# A nanobody at the helix and strand surface of a DUF3052 protein

The target was a DUF3052 domain-containing protein from Aeromicrobium, possibly a single domain of it, with the sequence: MSTDVTNAEKLRISDGFVVWVIGTTVEETSLLDPMPEGAEMIETRDEEEPEPVDAAILFADERTQLADSFDEVLPQLGSIPVVWVAFPVHDDQIGEDAIQELVADYGWYAVESILLDDSFAALRIEQE

The starting design was a nanobody (VHH) of 123 residues: AVQLQASGGGFVQPGGSLRLSCAASGFTSLDIVFGWFRQAPGKEREFVSAISWVLGGTYYADSVKGRFTISRDNSKNTVYLQMNSLRAEDTATYYCAANEGYELMKPEGYDYWGQGTQVTVSS

Predicted structure:
Amino acid sequence: MSTDVTNAEKLRISDGFVVWVIGTTVEETSLLDPMPEGAEMIETRDEEEPEPVDAAILFADERTQLADSFDEVLPQLGSIPVVWVAFPVHDDQIGEDAIQELVADYGWYAVESILLDDSFAALRIEQE
Amino acid sequence: AVQLQASGGGFVQPGGSLRLSCAASGFTSLDIVFGWFRQAPGKEREFVSAISWVLGGTYYADSVKGRFTISRDNSKNTVYLQMNSLRAEDTATYYCAANEGYELMKPEGYDYWGQGTQVTVSS
């Protein structure tokens, strides 16, 4: 088995992807390095004429932050093929169970659970 | 190689309870997910429950939420499925499975499978 799978590969990011990162600073986006050839991250999206994105990653370190971000971006998520919630692994403020409960209120559910490194994990979510 | 041994199946009356065990060995990755699946005669294998080993998150099919509880004992490398309020529809062969590839629900994403244990709920 390969032992050198990158975080971007774990997150299903391929060459040329446009990845929308939500709820984080630029420093936290280093979790995605190295990115596949031609892939890029965007932090803002035009609300009225949003650019197509191949993946979205919602970073959250507490339930309230996730709820606020989800409320804001929900109208745009249904058209995005790959959606993740990334969260810190050593934080009692947020975890897999809390994320599942929150997204279920919006008709979304977890389909994959991964570790990105010692400090972060991610759940891939899909709508019903 | 990961090896899985399921046990604890049996014959029970509707409304009764059973606890299934899945003893695991040979895994070294902390990126492992354990799942329970079931298959009734003439039906496709279906997802029941999963647990992410390190993170401890638990996942359930809608048909078993509130009645079944998955848990783990890290010191024994064992995953449990507590099945309460059993119904005739729960009758099936139950399989423990694992994957090191992050999959929670799709049987196609599970690389390691235990032998089944029969659960029969008599109506």

Residues are numbered sequentially along each chain, without an antibody numbering scheme. All structures and binding effects described here were computed, and none was measured.

The site had two neighboring parts. One was helical and presented target Glu96, Asp97 and Gln100, which formed hydrogen bonds with the nanobody's second binding loop, CDR2. The other was a strand running from target Tyr109 to Leu115. The binder's CDR3 lay along it, with Tyr102 and Leu104 pairing backbone to backbone with target Ser113 and Val111, while Asp31 of CDR1 rested against target Leu115. Each variant carried one swap, made in the best design so far and compared with it.

## The strand and the loops on either side

The first variant changed binder glutamate 103 to isoleucine. This CDR3 glutamate lay close to target Glu112, placing two negative charges side by side. Predicted binding was reduced, and the starting design was kept. The variant could not be placed on the target with confidence, so its contacts offered no explanation. Removing an apparent repulsion was evidently not enough to help.

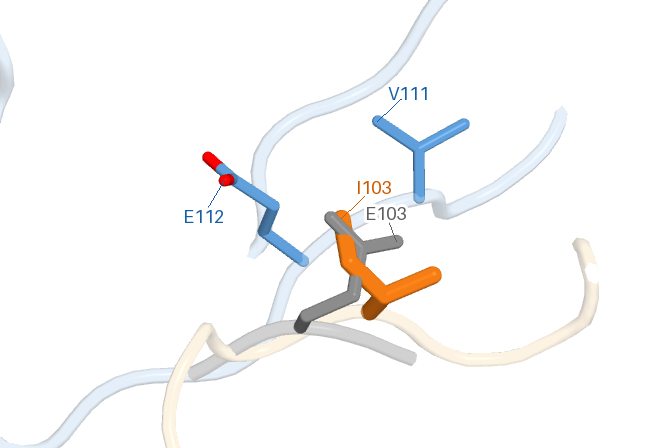
Binder glutamate 103 to isoleucine near target Val111 and Glu112, with the old side chain in gray, the new one in orange and target residues in blue. Each close-up shows one of several predicted models, with close polar atoms joined by dashes; the text follows the consensus of the predictions, so the two can differ.

In CDR1, binder valine 33 was changed to isoleucine. The valine had no consistent contact with the target. This variant ranked higher and became the best design so far. Ile33 just grazed target Ser113. Its extra carbon may have filled a little space beside the strand, although so light a contact hardly accounted for the gain.

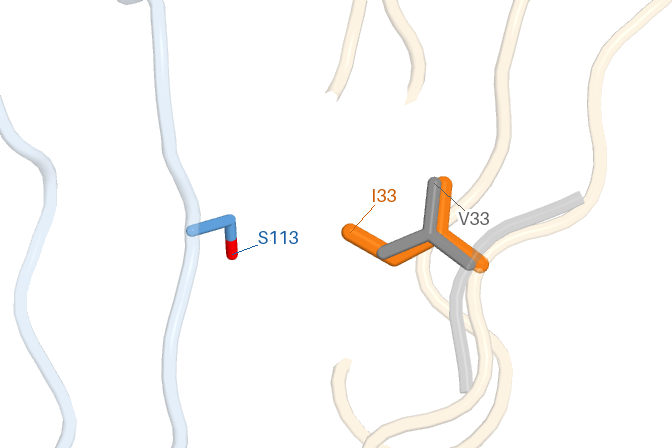
Binder valine 33 to isoleucine, with target Ser113.

With Ile33 in place, the next swap was binder threonine 58 to histidine, in CDR2. The threonine used its backbone to hydrogen-bond with target Asp97 and Gln100. Predicted binding improved, and His58 was carried forward. The histidine kept those backbone bonds and added one from its side chain to Asp97. Its ring probably held a hydrogen-bond donor at a convenient distance from the carboxylate.

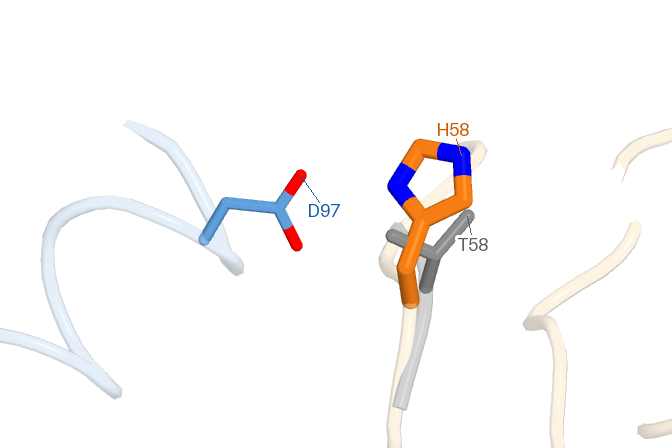
Binder threonine 58 to histidine, with target Asp97.

Binder leucine 104 to alanine shortened a CDR3 side chain that lay across target Ala110, Val111, Glu112 and Ser113, at a residue whose backbone also paired with Val111. Predicted binding was much weaker, and no reliable arrangement of the complex emerged. Alanine can form the same backbone bonds as leucine, so the likely loss was the nonpolar bulk that covered the strand and may have sheltered the pairing from water.

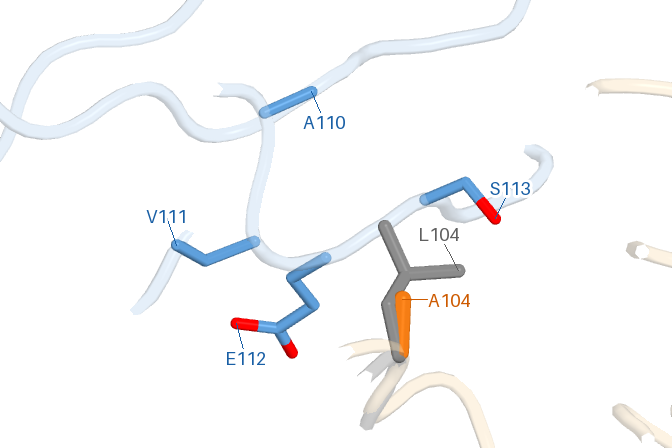
Binder leucine 104 to alanine, with target Ala110, Val111, Glu112 and Ser113.

## The CDR2 turn beside the helix

Binder glycine 57 to lysine put a long, positive side chain on a residue whose backbone was hydrogen-bonded to target Glu96. The variant ranked far lower than the best design so far, and its position on the target was uncertain. Although lysine complemented the nearby acids in charge, there may have been no room for a side chain where the loop approached the helix so closely.

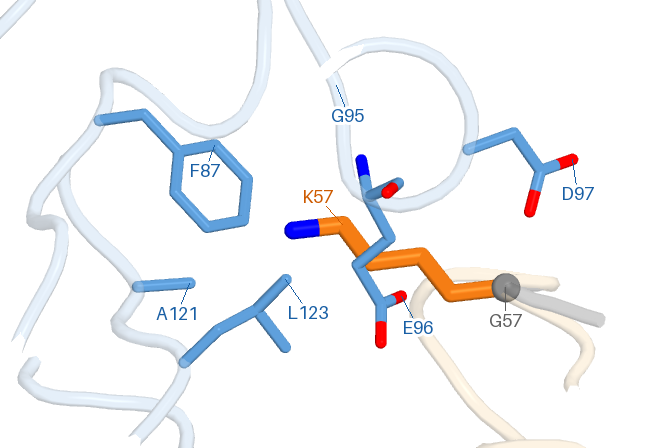
Binder glycine 57 to lysine, laid onto the earlier design's pose, with target Phe87, Gly95, Glu96, Asp97, Ala121 and Leu123.

One residue earlier, binder glycine 56 was changed to proline. This glycine only brushed target Glu96 and Asp97. The swap greatly reduced predicted binding and left no trustworthy model of the complex. With so little direct contact to lose, loop shape was the more plausible cause. Glycine allows backbone angles that proline's ring forbids, and a distorted turn could have displaced its neighbors.

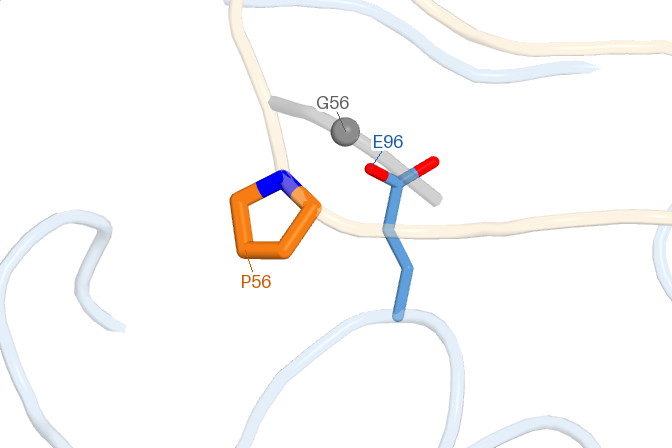
Binder glycine 56 to proline, laid onto the earlier design's pose, with target Glu96.

Binder glycine 57 to asparagine returned to the backbone bond with target Glu96, this time with a smaller, neutral residue common in turns. Predicted binding was far weaker, and the nanobody again lacked a well-defined placement. Since lysine and asparagine fared alike despite their different size and charge, the position probably depended on glycine's compactness or backbone freedom.

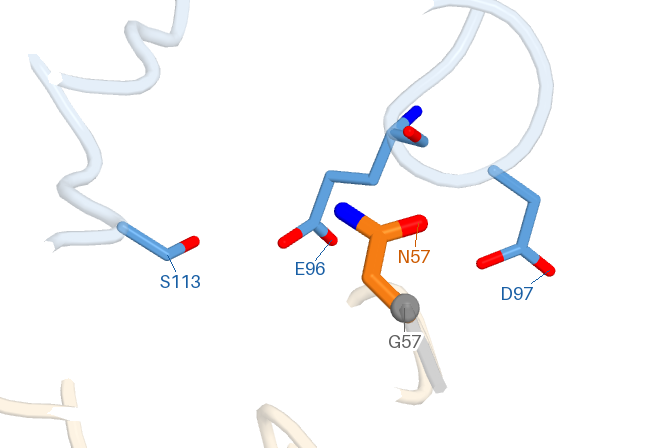
Binder glycine 57 to asparagine, laid onto the earlier design's pose, with target Glu96, Asp97 and Ser113.

## Side chains across the strand and helix

Binder glutamate 103 to leucine replaced the CDR3 acid beside target Glu112 with a nonpolar side chain of similar size. This variant ranked much lower. The leucine settled against Glu112 and the like-charge pairing was gone, so the contacts did not explain the result. Taken with the isoleucine variant, it suggested that glutamate served some other purpose, perhaps keeping a partly exposed position well hydrated or supporting the shape of the loop.

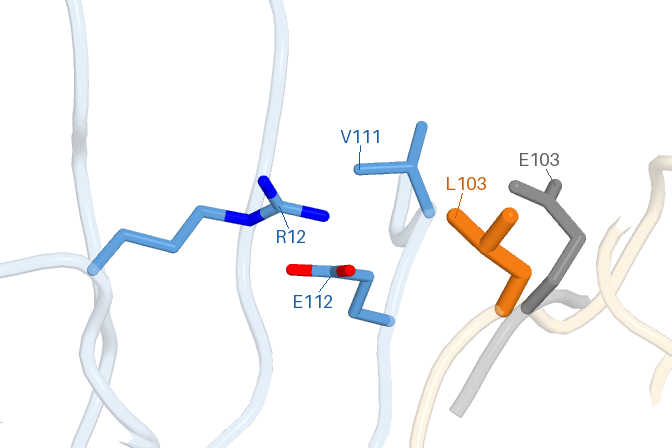
Binder glutamate 103 to leucine, with target Arg12, Val111 and Glu112.

In CDR2, binder tyrosine 59 was changed to leucine. The tyrosine hydrogen-bonded to target Glu96 and lay against Glu96, Gln100 and Ala110. A large reduction in predicted binding followed, with no dependable picture of the new contacts. Leucine preserved hydrophobic character but lacked both the flat ring and the hydroxyl, and either loss could have mattered.

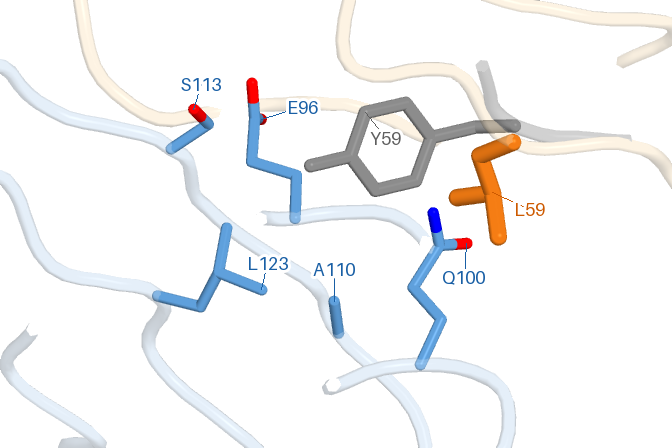
Binder tyrosine 59 to leucine, laid onto the earlier design's pose, with target Glu96, Gln100, Ala110, Ser113 and Leu123.

Binder leucine 55 to isoleucine moved only the branch point of a CDR2 side chain that nestled among target Val89, Glu96 and Ala121. Predicted binding was much weaker. The isoleucine still touched Glu96 and Ala121, but it lost Val89 and met Phe87 and Leu115. Gaining neighbors did not ensure a better fit. Branching next to the backbone may have seated the side chain awkwardly or strained the turn.

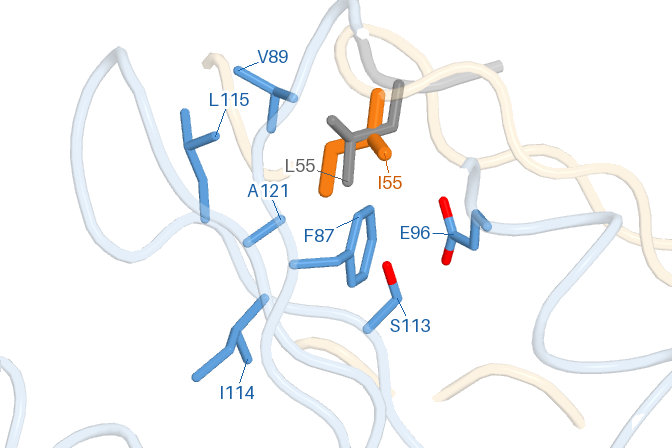
Binder leucine 55 to isoleucine, with target Phe87, Val89, Glu96, Ser113, Ile114, Leu115 and Ala121.

## Around the acidic pair, Glu96 and Asp97

Binder serine 52 to arginine exchanged a small CDR2 hydrogen-bond partner of target Glu96 for a large, positive one. The variant ranked far below the best design so far. The arginine formed a salt bridge with Glu96, hydrogen-bonded to the target backbone at Ser113 and Ile114 and to the Ser113 side chain, and pressed against the strand from Ser113 to Leu115.

Elsewhere, however, binder Asp31 lost a hydrogen bond to the backbone of target Leu115, and binder Leu55 lost contact with target Ala121. The arginine appeared to make room for itself at the expense of the surrounding interface.

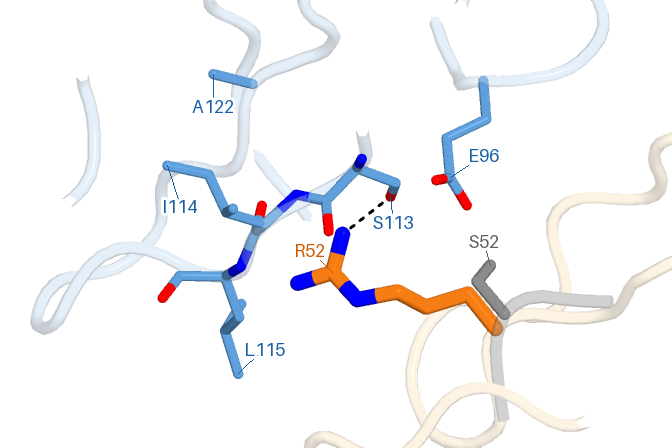
Binder serine 52 to arginine, with target Glu96, Ser113, Ile114, Leu115 and Ala122.

Next, binder histidine 58 was changed to arginine. The histidine bonded to target Asp97 through its side chain and to Asp97 and Gln100 through its backbone. Predicted binding was sharply reduced. The arginine kept the backbone bonds and made a salt bridge with Asp97, so the contacts gave no clear reason. The cost of ordering and partly dehydrating a long, charged side chain may have exceeded what the ion pair returned.

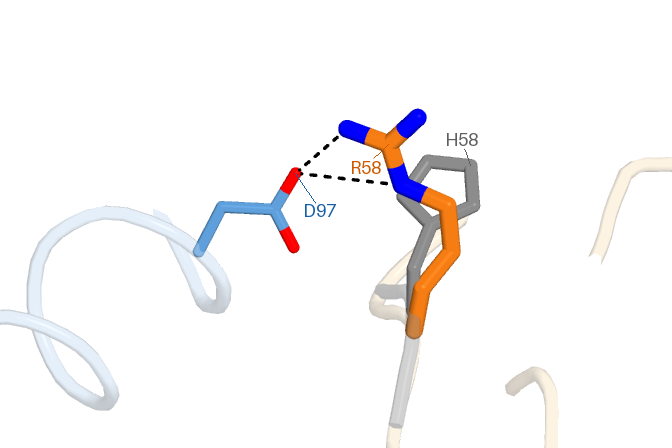
Binder histidine 58 to arginine, with target Asp97.

Binder tyrosine 59 to threonine placed a hydroxyl on a much shorter side chain, where the tyrosine had bonded to target Glu96 and also touched Gln100 and Ala110. This variant ranked far lower, and its bound position could not be established. A hydroxyl alone seemed insufficient, probably because threonine had neither the reach nor the broad surface of the ring.

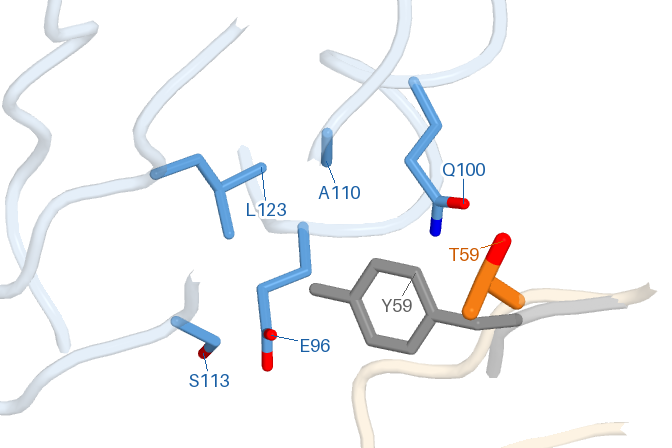
Binder tyrosine 59 to threonine, laid onto the earlier design's pose, with target Glu96, Gln100, Ala110, Ser113 and Leu123.

Binder histidine 58 to alanine cut the side chain that bonded to target Asp97 back to a methyl group. Predicted binding was weaker, though the loss was smaller than with arginine. The alanine retained the backbone bond to target Gln100 but made neither a side-chain nor a backbone bond to Asp97. This suggested that the histidine ring also helped hold the adjoining backbone against the helix.

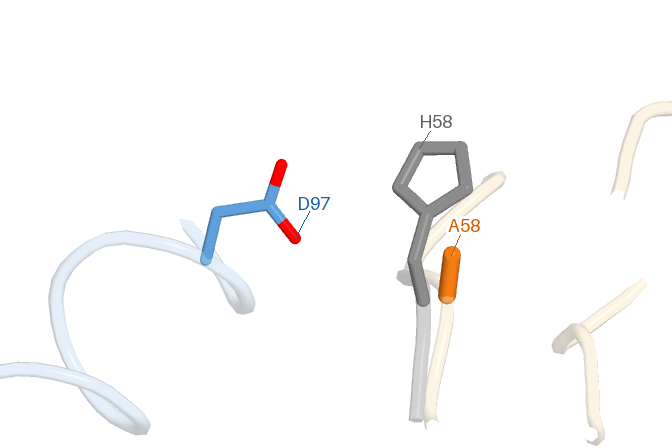
Binder histidine 58 to alanine, with target Asp97.

Binder tyrosine 59 to methionine offered a long, flexible side chain in place of the ring that met target Glu96, Gln100 and Ala110. Predicted binding was greatly reduced, and the modelled complex was too uncertain to interpret. Length and hydrophobicity apparently could not substitute for a rigid ring tipped with a hydrogen-bond donor.

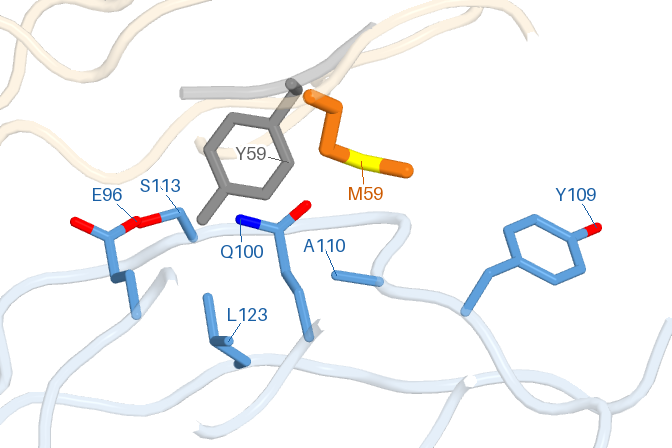
Binder tyrosine 59 to methionine, laid onto the earlier design's pose, with target Glu96, Gln100, Tyr109, Ala110, Ser113 and Leu123.

Binder serine 52 to threonine added a methyl group beside the hydroxyl that bonded to target Glu96. Predicted binding was stronger, and Thr52 joined Ile33 and His58 in the best design so far. The threonine preserved the hydrogen bond and also rested against Glu96. Unlike arginine, it was probably small enough to add contact without disturbing its neighbors.

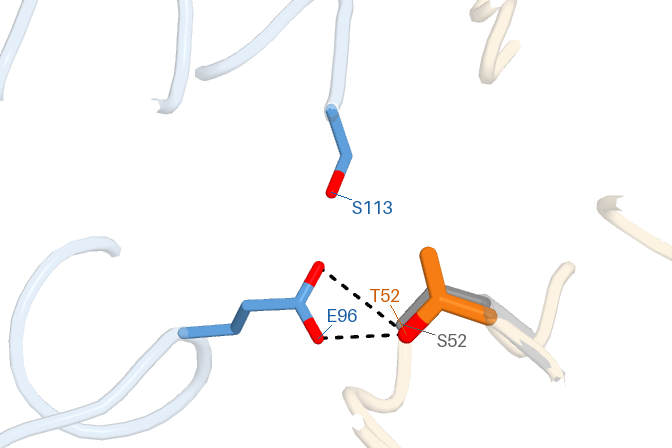
Binder serine 52 to threonine, with target Glu96 and Ser113.

Binder leucine 55 to isoleucine was then made in the design carrying Thr52, where the leucine touched target Val89, Glu96, Leu115 and Ala121. The variant ranked much lower, and this time no convincing placement was found. The same outcome with either serine or threonine at binder position 52 pointed to a preference for the shape of leucine itself.

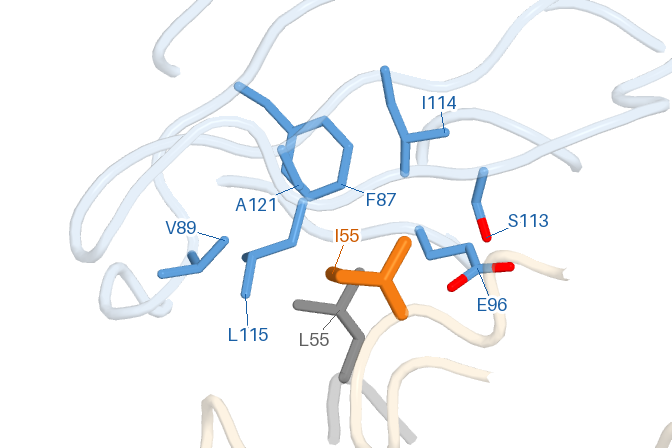
Binder leucine 55 to isoleucine, shown among target Phe87, Val89, Glu96, Ser113, Ile114, Leu115 and Ala121.

Binder tyrosine 59 to proline altered both side chain and backbone at a residue that now bonded to target Glu96 and lay against Glu96 and Gln100. Predicted binding was far weaker, and the geometry of the complex was unresolved. Like the other replacements here, proline lacked the aromatic ring and its far-reaching hydroxyl. It may also have distorted the backbone beside binder His58.

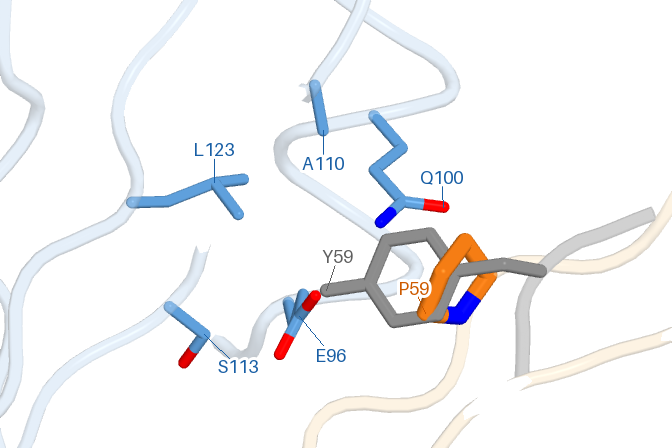
Binder tyrosine 59 to proline, laid onto the earlier design's pose, with target Glu96, Gln100, Ala110, Ser113 and Leu123.

## The interface as a whole

The best design overall combined valine 33 to isoleucine, serine 52 to threonine and threonine 58 to histidine. It ranked far higher than the starting design, and its interface was predicted with confidence.

Its sequence was: AVQLQASGGGFVQPGGSLRLSCAASGFTSLDIIFGWFRQAPGKEREFVSAITWVLGGHYYADSVKGRFTISRDNSKNTVYLQMNSLRAEDTATYYCAANEGYELMKPEGYDYWGQGTQVTVSS

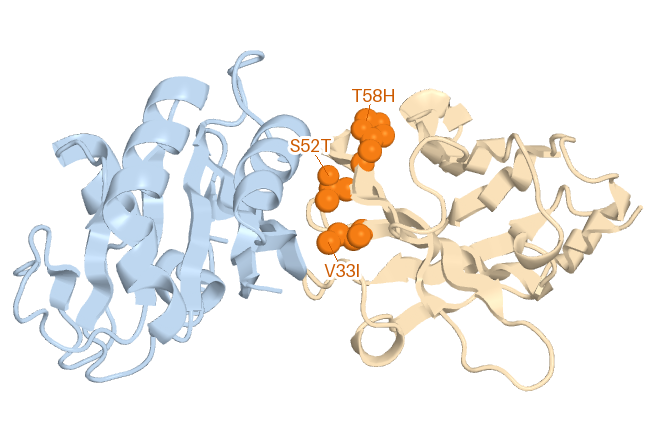
The whole final complex, with the target in pale blue, the binder in pale orange and the side chains that differ from the start as orange spheres.

At the target's helix, the predictions favored closely fitted hydrogen bonds from CDR2. Target Glu96 was best met by a small hydroxyl-bearing residue at binder position 52, preferably threonine, along with the backbone of Gly57 and the ring and hydroxyl of Tyr59. Histidine was the preferred partner for target Asp97 among the residues tried at position 58. The loop also fared best with glycine at 56 and with leucine at 55, against the nonpolar patch of target Val89, Leu115 and Ala121.

Along the strand, the predictions favored backbone pairing by CDR3, with the bulk of leucine at binder position 104, glutamate over a branched nonpolar residue at 103, and isoleucine over valine at 33. Binder Tyr102 and Met105 covered target Ile114 and Tyr109, and binder Asp31 and Val54 met target Leu115, although no swap tested their contributions.

The predictions weighed against placing long, positive side chains at binder positions 52, 57 or 58 merely because the target was acidic there. They also disfavored replacing the turn glycines or Tyr59, moving the branch of Leu55 and trimming Leu104. The favored swaps were modest enlargements that kept the existing hydrogen bonds and added a contact close by.